User: The target is a TIGR04076 family protein from an Asgard group archaeon: MAKKYPVKITIVRKFSSEEVFGHEHYYPDGRKSTLCPHFDENEEIIIDHAYIDLPSDWPCSWAWMDLWKDLSVLSLGGDFSHTEPRITYTTCRDGTKPVVFKLERIEEEEE

The starting antibody Fv is: VH: EVQLVESGGGVVQPGGSLRLSCAASGFTFSYFSMHWVRQAPGKGLEWVSVISSSGDDTYYADSVKGRFSISRDDSKNSLYLQMNSLRTEDTALYYCAKNPSYTKGGITRFIPGLGVWGQGTTVTVSS VL: QSVLTQPPSASGTPGQRVTISCSGSSSNIGDRILNWYQQLPGTAPKLLIYSGDRRPSGVPDRFSGSKSGTSASLAISGLQSEDEADYYCAATGRGKTIVFGGGTKLTVL

Predicted complex (target, then binder):
């Protein structure tokens, strides 16, 4: 089996709908759109390795789909060309109140 | 068993220096941000400083900025607070703390804030 | 310093519900993470509520939290004598700093 690495996910920033649109934004049902309710800014999440299936306590299934490919690359020892080794940044697909994630492969010295 | 044990407190004169240590065990130290919090006798809690899990980011309360320096040594599972130019108002019980974490459903979440605390070490600054 | 305002004291009788308020401004409570801490006499503080309304493992469900706008509230139902303690709200600030409220001494009559 290929070696798999844990990946740390950091919630770098949440953007409000007001920040995105430059004015208040509302859902079609009239509720005010503000901030993502699923993640807290500066929260960190560790995944022991990339999963095919959504982990049962993962906060937002849409964000899982957005992160899954990058998690898989990092977990399997890959790197991205535009960031430091073991690190990448990405966002969720909710363009009305996006969340920015930092993803970092954890490598520990073998004893 | 998660344990945090502070040491290095003592009595110093104003203008003096002390270095506090916090020895950690029972968890993977490198995964956690670490904090110092103090409590003056008979007073409330005052946050002092934080260092990120990577060690790359440090933040300080305005009352100590420029005088205190937080650091960590992950190979020794230890957190430090170097306190310089001490003042009488720095007299307090100093706690270290790690941020909260929760493992459920195949993931571990690390929440900003203060989770498990040590028992504290006393610093007295008096002339 | 930033100010989180708590009443200096609160009281209740066993079995009753007591609430402790925490008031701030948009710059310190707003969209920030809000936690509550219990400090029993002579002991280190303990995390009681995190992220506004979540309980850590081991905290009874008679403790609950809420947060709205620039205010937060800790509720203790079924008050017991061992709940007599100091309670602090704390907010995580921009730049990852933490601000504590002044604390509330809860007395069980």
């Amino acid at each position: 089996m290929a070696k798999k690495y844990p990946v740390k996910i950091t919630i770098v920033r949440k953007f409000s709908s007001e920040e995105v649109f430059g004015h208040e934004h509302y859902y079609p049902d009239g509720r005010k759109s503000t901030l993502c309710p699923h993640f807290d800014e500066n929260e960190e999440i560790i995944i022991d390795h990339a999963y095919i299936d959504l982990p049962s306590d993962w906060p937002c299934s849409w964000a899982w789909m957005d992160l899954w490919k990058d998690l898989s690359v990092l977990s399997l020892g890959g790197d991205f060309s535009h960031t430091e080794p073991r690190i990448t940044y990405t966002t969720c697909r909710d363009g009305t109140k996006p969340v920015v994630f930092k993803l970092e492969r954890i490598e520990e010295e073998e004893e | 068993e998660v344990q945090l044990v502070e040491s290095g407190g003592g009595v110093v004169q104003p203008g003096g220096s002390l270095r506090l240590s916090c020895a950690a065990s029972g968890f993977t130290f490198s995964y956690f941000s670490m904090h110092w919090v103090r409590q003056a006798p008979g007073k409330g809690l005052e946050w002092v400083s934080v260092i990120s899990s990577s060690g790359d980011d440090t933040y300080y309360a305005d009352s100590v900025k420029g005088r205190f320096s937080i650091s960590r040594d992950d190979s020794k599972n230890s957190l430090y607070l170097q306190m310089n130019s001490l003042r009488t108002e720095d007299t307090a019980l100093y706690y270290c703390a790690k941020n909260p974490s929760y493992t459920k459903g195949g993931i571990t979440r690390f929440i900003p804030g203060l989770g498990v605390w040590g028992q504290g070490t006393t610093v007295t600054v008096s002339s | 310093q930033s100010v989180l305002t708590q009443p200096p004291s609160a009281s209740g009788t066993p079995g009753q519900r007591v609430t402790i308020s925490c008031s701030g401004s948009s710059s310190n409570i707003g969209d920030r993470i809000l936690n509550w801490y219990q400090q029993l006499p002579g002991t280190a503080p303990k995390l009681l509520i995190y992220s506004g309304d979540r309980r850590p493992s081991g905290v009874p469900d008679r403790f609950s939290g809420s947060k709205s706008g620039t205010s937060a509230s800790l509720a203790i139902s079924g008050l017991q004598s061992e709940d007599e303690a100091d309670y602090y709200c704390a907010a995580t600030g921009r730049g990852k700093t933490i601000v504590f409220g002044g604390g509330t001494k809860l007395t069980v009559l």

How does it sit?

Model: Its third heavy-chain loop pairs backbone to backbone with a target strand at Glu44 and Ile46, while the light chain touches target Leu35, Asp40 and Asn42. Numbering is sequential along each chain. All structures and binding changes here are computed, not measured.

User: Heavy-chain Ser53 grazes target Lys8 and Glu44, and heavy-chain Phe110 lies against Glu44 and Ile46. Is Ser53His+Phe110Arg favourable or unfavourable for binding?

Model: Strongly unfavourable, by prediction. No reliable pose emerges, so contacts cannot explain the loss.

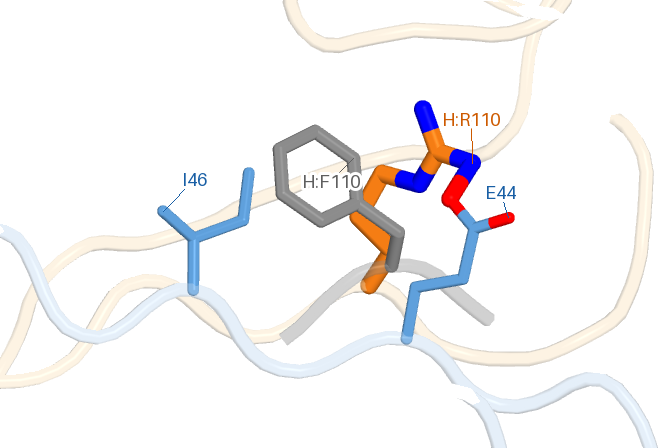
Heavy-chain Phe110Arg by target Glu44 and Ile46, with the old side chain gray, the new orange and the target blue. Each close-up shows one of several predicted models, with close polar atoms joined by dashes; the text counts only contacts that most of the models share.

User: Heavy-chain Arg109 forms a salt bridge with target Glu43 and touches Pro59. Is heavy-chain Arg109His+Phe110His likely to strengthen binding?

Model: No, it is predicted to weaken it. His110 keeps the phenylalanine's contacts, while His109 hydrogen-bonds to target Asp57. Losing the salt bridge is the likely cost.

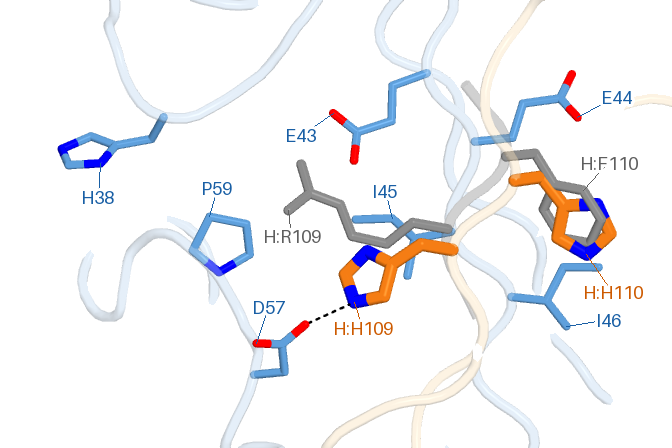
Heavy-chain Arg109His+Phe110His by target Glu43, Glu44, Ile46 and Asp57.

User: Heavy-chain Lys104 rests on target Asp57. Does heavy-chain Lys104His+Arg109Val tighten or loosen the modelled complex?

Model: It greatly loosens the modelled complex. There is no dependable pose to inspect, though removing two positive charges beside target acids may hurt.

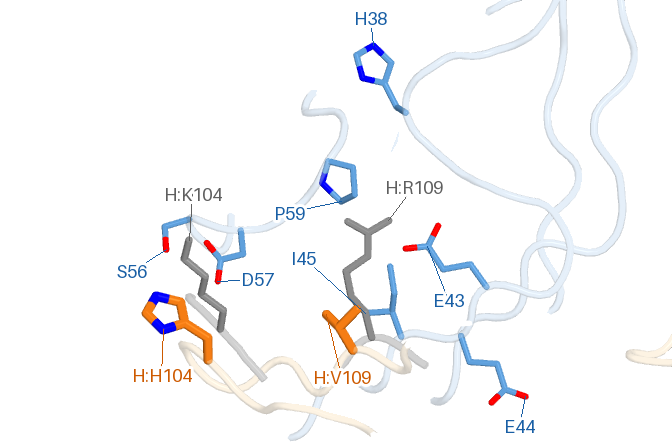
Heavy-chain Lys104His+Arg109Val by target Glu43, Asp57 and Pro59.

User: Heavy-chain Pro112 touches target Asn42 and Glu43. True or false: the heavy-chain Phe110His+Pro112Thr mutant and the working design bind about equally.

Model: True, as predicted, so the start remains the working design. His110 keeps only the backbone bond to target Glu44, and Thr112 makes glancing contact. Heavy-chain Arg109 gains packing on target Ile45, perhaps compensating.

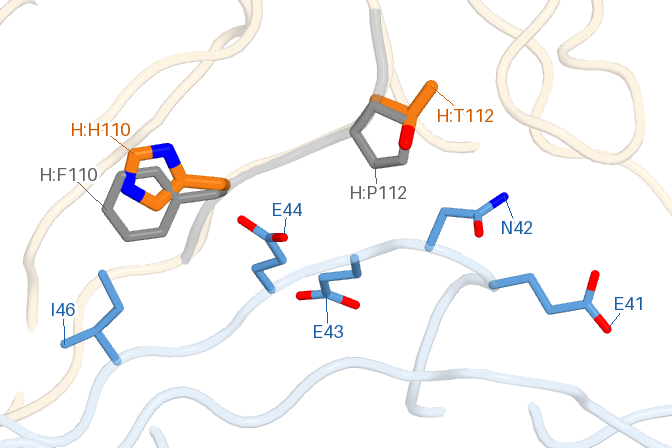
Heavy-chain Phe110His+Pro112Thr by target Asn42, Glu43, Glu44 and Ile46.

User: Heavy-chain Ile107 nestles among target Ile45, Ile47, Pro55, Asp57 and Trp58; light-chain Ile33 touches target Asp40. Is Ile107Met+Ile33Thr favourable or unfavourable?

Model: Favourable in the prediction, and this becomes the working design. Both residues keep their partners. Heavy-chain Lys104 gains a salt bridge to target Asp57, and the loop trades a backbone bond with target Ser56 for one with Asp48. Flexible methionine may fit the largely hydrophobic patch better, and polar threonine may suit Asp40, but neither effect is isolated.

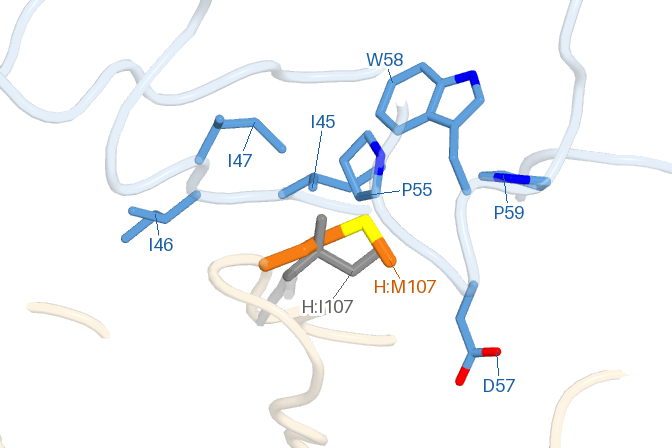
Heavy-chain Ile107Met among target Ile45, Ile47, Pro55 and Trp58.

User: Heavy-chain Ser30 has no lasting contact, and light-chain Lys96 touches target Asn42. Is Ser30Arg+Lys96Arg likely to strengthen binding?

Model: Yes, stronger binding is predicted, and both edits carry forward. Arg30 forms a salt bridge with target Glu108. Arg96 forms another with target Glu44 and hydrogen-bonds to the Asn42 backbone. Arginine's reach toward these acids probably helps at one or both sites.

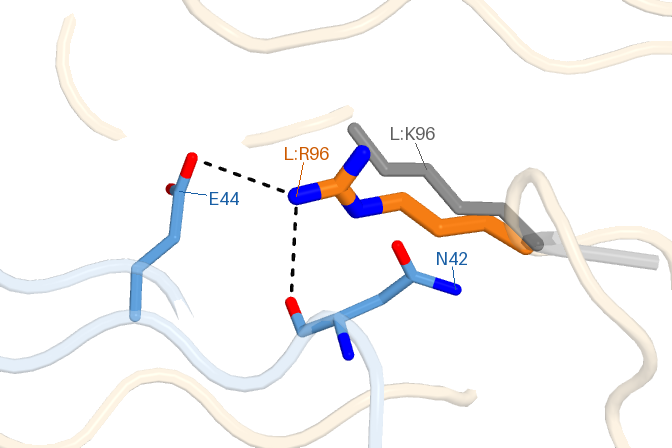
Light-chain Lys96Arg by target Asn42 and Glu44.

User: Light-chain Arg54 skims target Pro37 and His38. Does light-chain Arg54Asn+Arg96Lys tighten or loosen the complex?

Model: It loosens the computed complex. Asn54 has no stable contact, Lys96 keeps only its packing on target Asn42, and heavy-chain Arg109 loses a bond to the target His38 backbone. Weaker attraction to this acidic surface is plausible, and either edit could contribute.

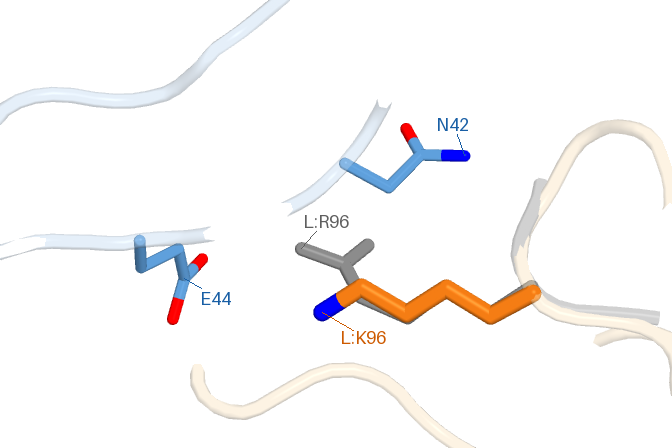
Light-chain Arg96Lys by target Asn42 and Glu44.

User: Heavy-chain Gly106 shares a backbone bond with target Asp48, and heavy-chain Ile111 leans on target Glu43. True or false: Gly106Asn+Ile111Arg leaves binding about equal.

Model: False; this mutant is predicted to bind better and becomes the working design. Asn106 keeps the backbone bond, while Arg111 forms a salt bridge with target Asp40. A cation probably suits these acidic surroundings better than isoleucine, though the credit cannot be divided.

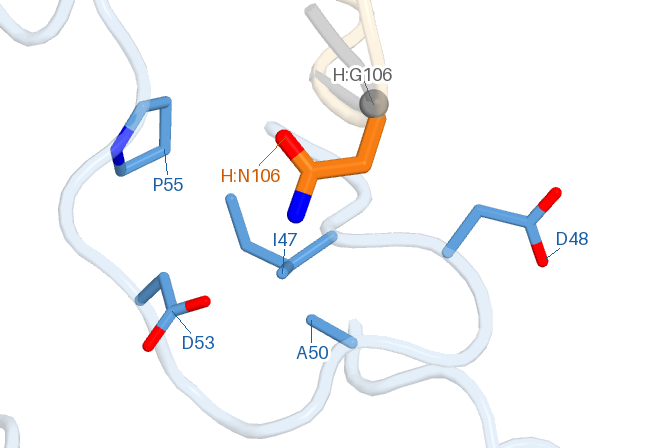
Heavy-chain Gly106Asn by target Ile47, Asp48 and Asp53.

User: Heavy-chain Pro112 now touches target Asp40 and Glu43, while light-chain Arg96 pairs with target Glu44. Is Pro112Arg+Arg96Tyr favourable or unfavourable?

Model: Highly unfavourable, as modelled. Arg112 contacts target Glu41 and Asn42 instead, and Tyr96 swaps the salt bridge for a hydrogen bond. Several contacts appear elsewhere, so contacts explain the drop poorly; bulky arginine may strain a loop that proline shapes.

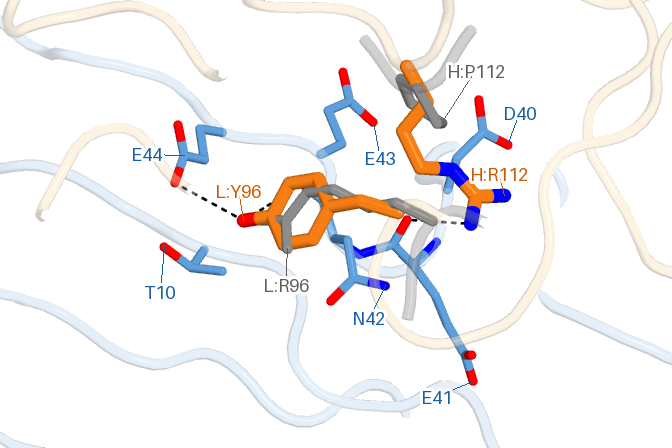
Heavy-chain Pro112Arg and light-chain Arg96Tyr by target Asp40 through Glu44.

User: Light-chain Ser51 hydrogen-bonds to target Asp40, and light-chain Gly95 brushes target Asn42. Is Ser51Lys+Gly95Glu likely to strengthen binding?

Model: No, weaker binding is expected, even though Lys51 forms a salt bridge with Asp40. Glu95 still makes little contact, and light-chain Asp31 leaves target Leu35. Crowding at 51, or added negative charge near an acidic surface, may outweigh the bridge.

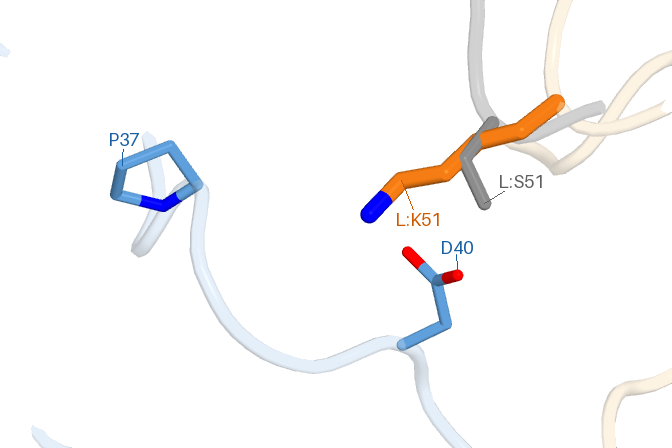
Light-chain Ser51Lys by target Pro37 and Asp40.

User: Heavy-chain Tyr31 and Phe110 both lie against target Ile46. Does Tyr31Phe+Phe110Glu tighten or loosen the complex?

Model: It loosens the modelled complex sharply. Phe31 touches target Pro6, Ile46 and Ile106. Glu110 keeps its backbone bond but leaves Ile46 and puts its charge beside target Glu44, making repulsion a likely cause.

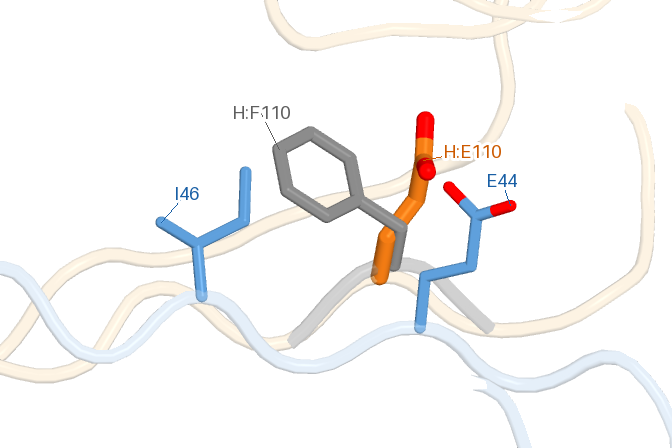
Heavy-chain Phe110Glu by target Glu44 and Ile46.

User: Heavy-chain Pro112 and light-chain Ser51 both contact target Asp40. True or false: the Pro112Ala+Ser51Leu mutant binds about as well as the working design.

Model: False; predicted binding is far worse. Ala112 loses steady contact, and Leu51 meets Asp40 without a hydrogen bond. Light-chain Thr33 also loses its bond to Asp40, and light-chain Arg32 its bridge to target Glu41. Depriving these carboxylates of polar partners is probably costly.

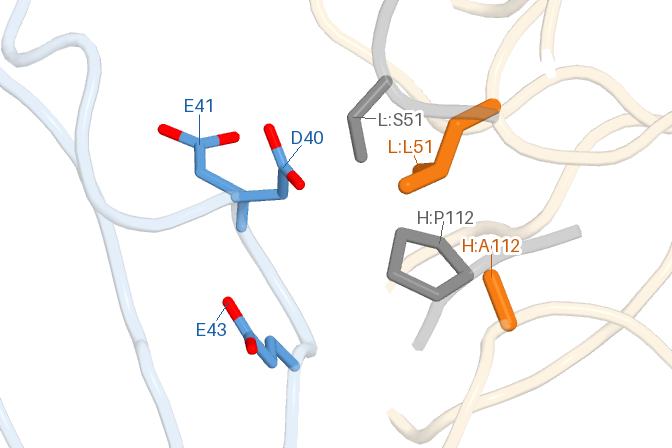
Heavy-chain Pro112Ala and light-chain Ser51Leu by target Asp40, Glu41 and Glu43.

User: Light-chain Asp31 touches target Leu35, and light-chain Arg96 engages target Asn42 and Glu44. Is Asp31Tyr+Arg96Tyr favourable or unfavourable?

Model: Neither; the prediction looks neutral, and the working design stays. Tyr31 covers target Ser16 and Leu35, while Tyr96 keeps only Asn42. Extra packing may offset the lost bridge. This also casts suspicion on heavy-chain Pro112Arg in the earlier Arg96Tyr mutant.

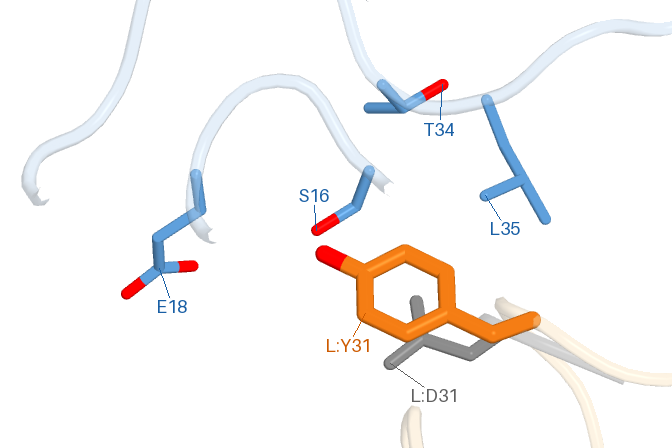
Light-chain Asp31Tyr by target Ser16 and Leu35.

User: Heavy-chain Ser53 now hydrogen-bonds to target Glu44. Light-chain Arg94 bridges to target Glu41, close to the target's like-charged Arg13. Is Ser53Ile+Arg94Lys likely to strengthen binding?

Model: No, it is predicted to weaken it greatly. Ile53 trades the hydrogen bond for packing on target Lys8 and Ile106, and Lys94 holds no steady contact despite keeping the charge. Either lost polar link could matter.

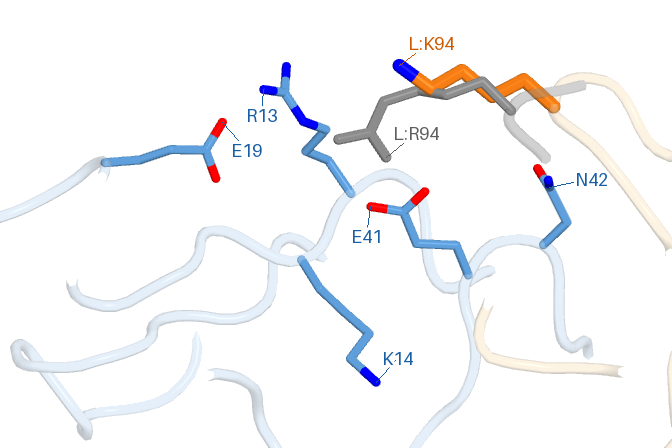
Light-chain Arg94Lys by target Arg13 and Glu41.

User: Heavy-chain Lys104 bridges to target Asp57, as light-chain Arg94 does to target Glu41. Does Lys104Thr+Arg94Tyr tighten or loosen the complex?

Model: It loosens the computed complex. Thr104 touches and hydrogen-bonds to Asp57, but Tyr94 finds no lasting partner. Giving up two salt bridges is the likely reason.

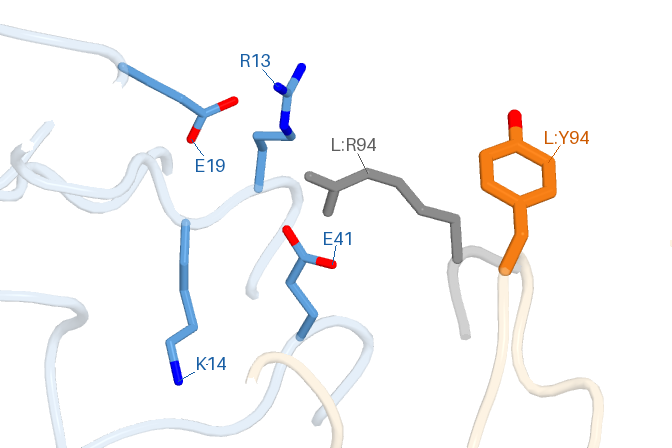
Light-chain Arg94Tyr by target Arg13 and Glu41.

User: Which design comes out best, and what does this target want?

Model: The best carries heavy-chain Ser30Arg+Gly106Asn+Ile107Met+Ile111Arg and light-chain Ile33Thr+Lys96Arg. It is predicted to bind far better than the start, with a confidently modelled interface, although the Arg30 salt bridge does not persist.

Its sequence is: VH: EVQLVESGGGVVQPGGSLRLSCAASGFTFRYFSMHWVRQAPGKGLEWVSVISSSGDDTYYADSVKGRFSISRDDSKNSLYLQMNSLRTEDTALYYCAKNPSYTKGNMTRFRPGLGVWGQGTTVTVSS VL: QSVLTQPPSASGTPGQRVTISCSGSSSNIGDRTLNWYQQLPGTAPKLLIYSGDRRPSGVPDRFSGSKSGTSASLAISGLQSEDEADYYCAATGRGRTIVFGGGTKLTVL

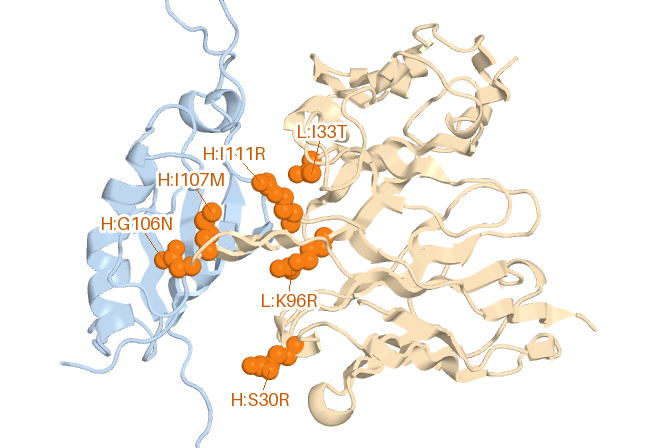
The final complex, with the target pale blue, the binder pale orange and changed side chains as orange spheres.

The predictions favour a heavy-chain loop whose backbone at 106, 108 and 110 pairs with target Asp48, Ile46 and Glu44. They favour hydrophobic methionine at heavy-chain 107, against target Ile45, Ile47 and Trp58, and a ring at 110.

Around that core they favour positive side chains that reach particular acids: heavy-chain Lys104, Arg109 and Arg111 for target Asp57, Glu43 and Asp40, and light-chain Arg94 and Arg96 for target Glu41 and Glu44. Small hydroxyl side chains suit heavy-chain 53 and light-chain 33 and 51.

They disfavour replacing heavy-chain Arg109 or light-chain Arg94, enlarging heavy-chain Ser53 or light-chain Ser51, and putting arginine or glutamate at heavy-chain 110. At heavy-chain 112, threonine appears tolerated in place of proline, whereas arginine and alanine accompany large losses. Every mutant pairs two edits, so these single-position preferences remain inferences.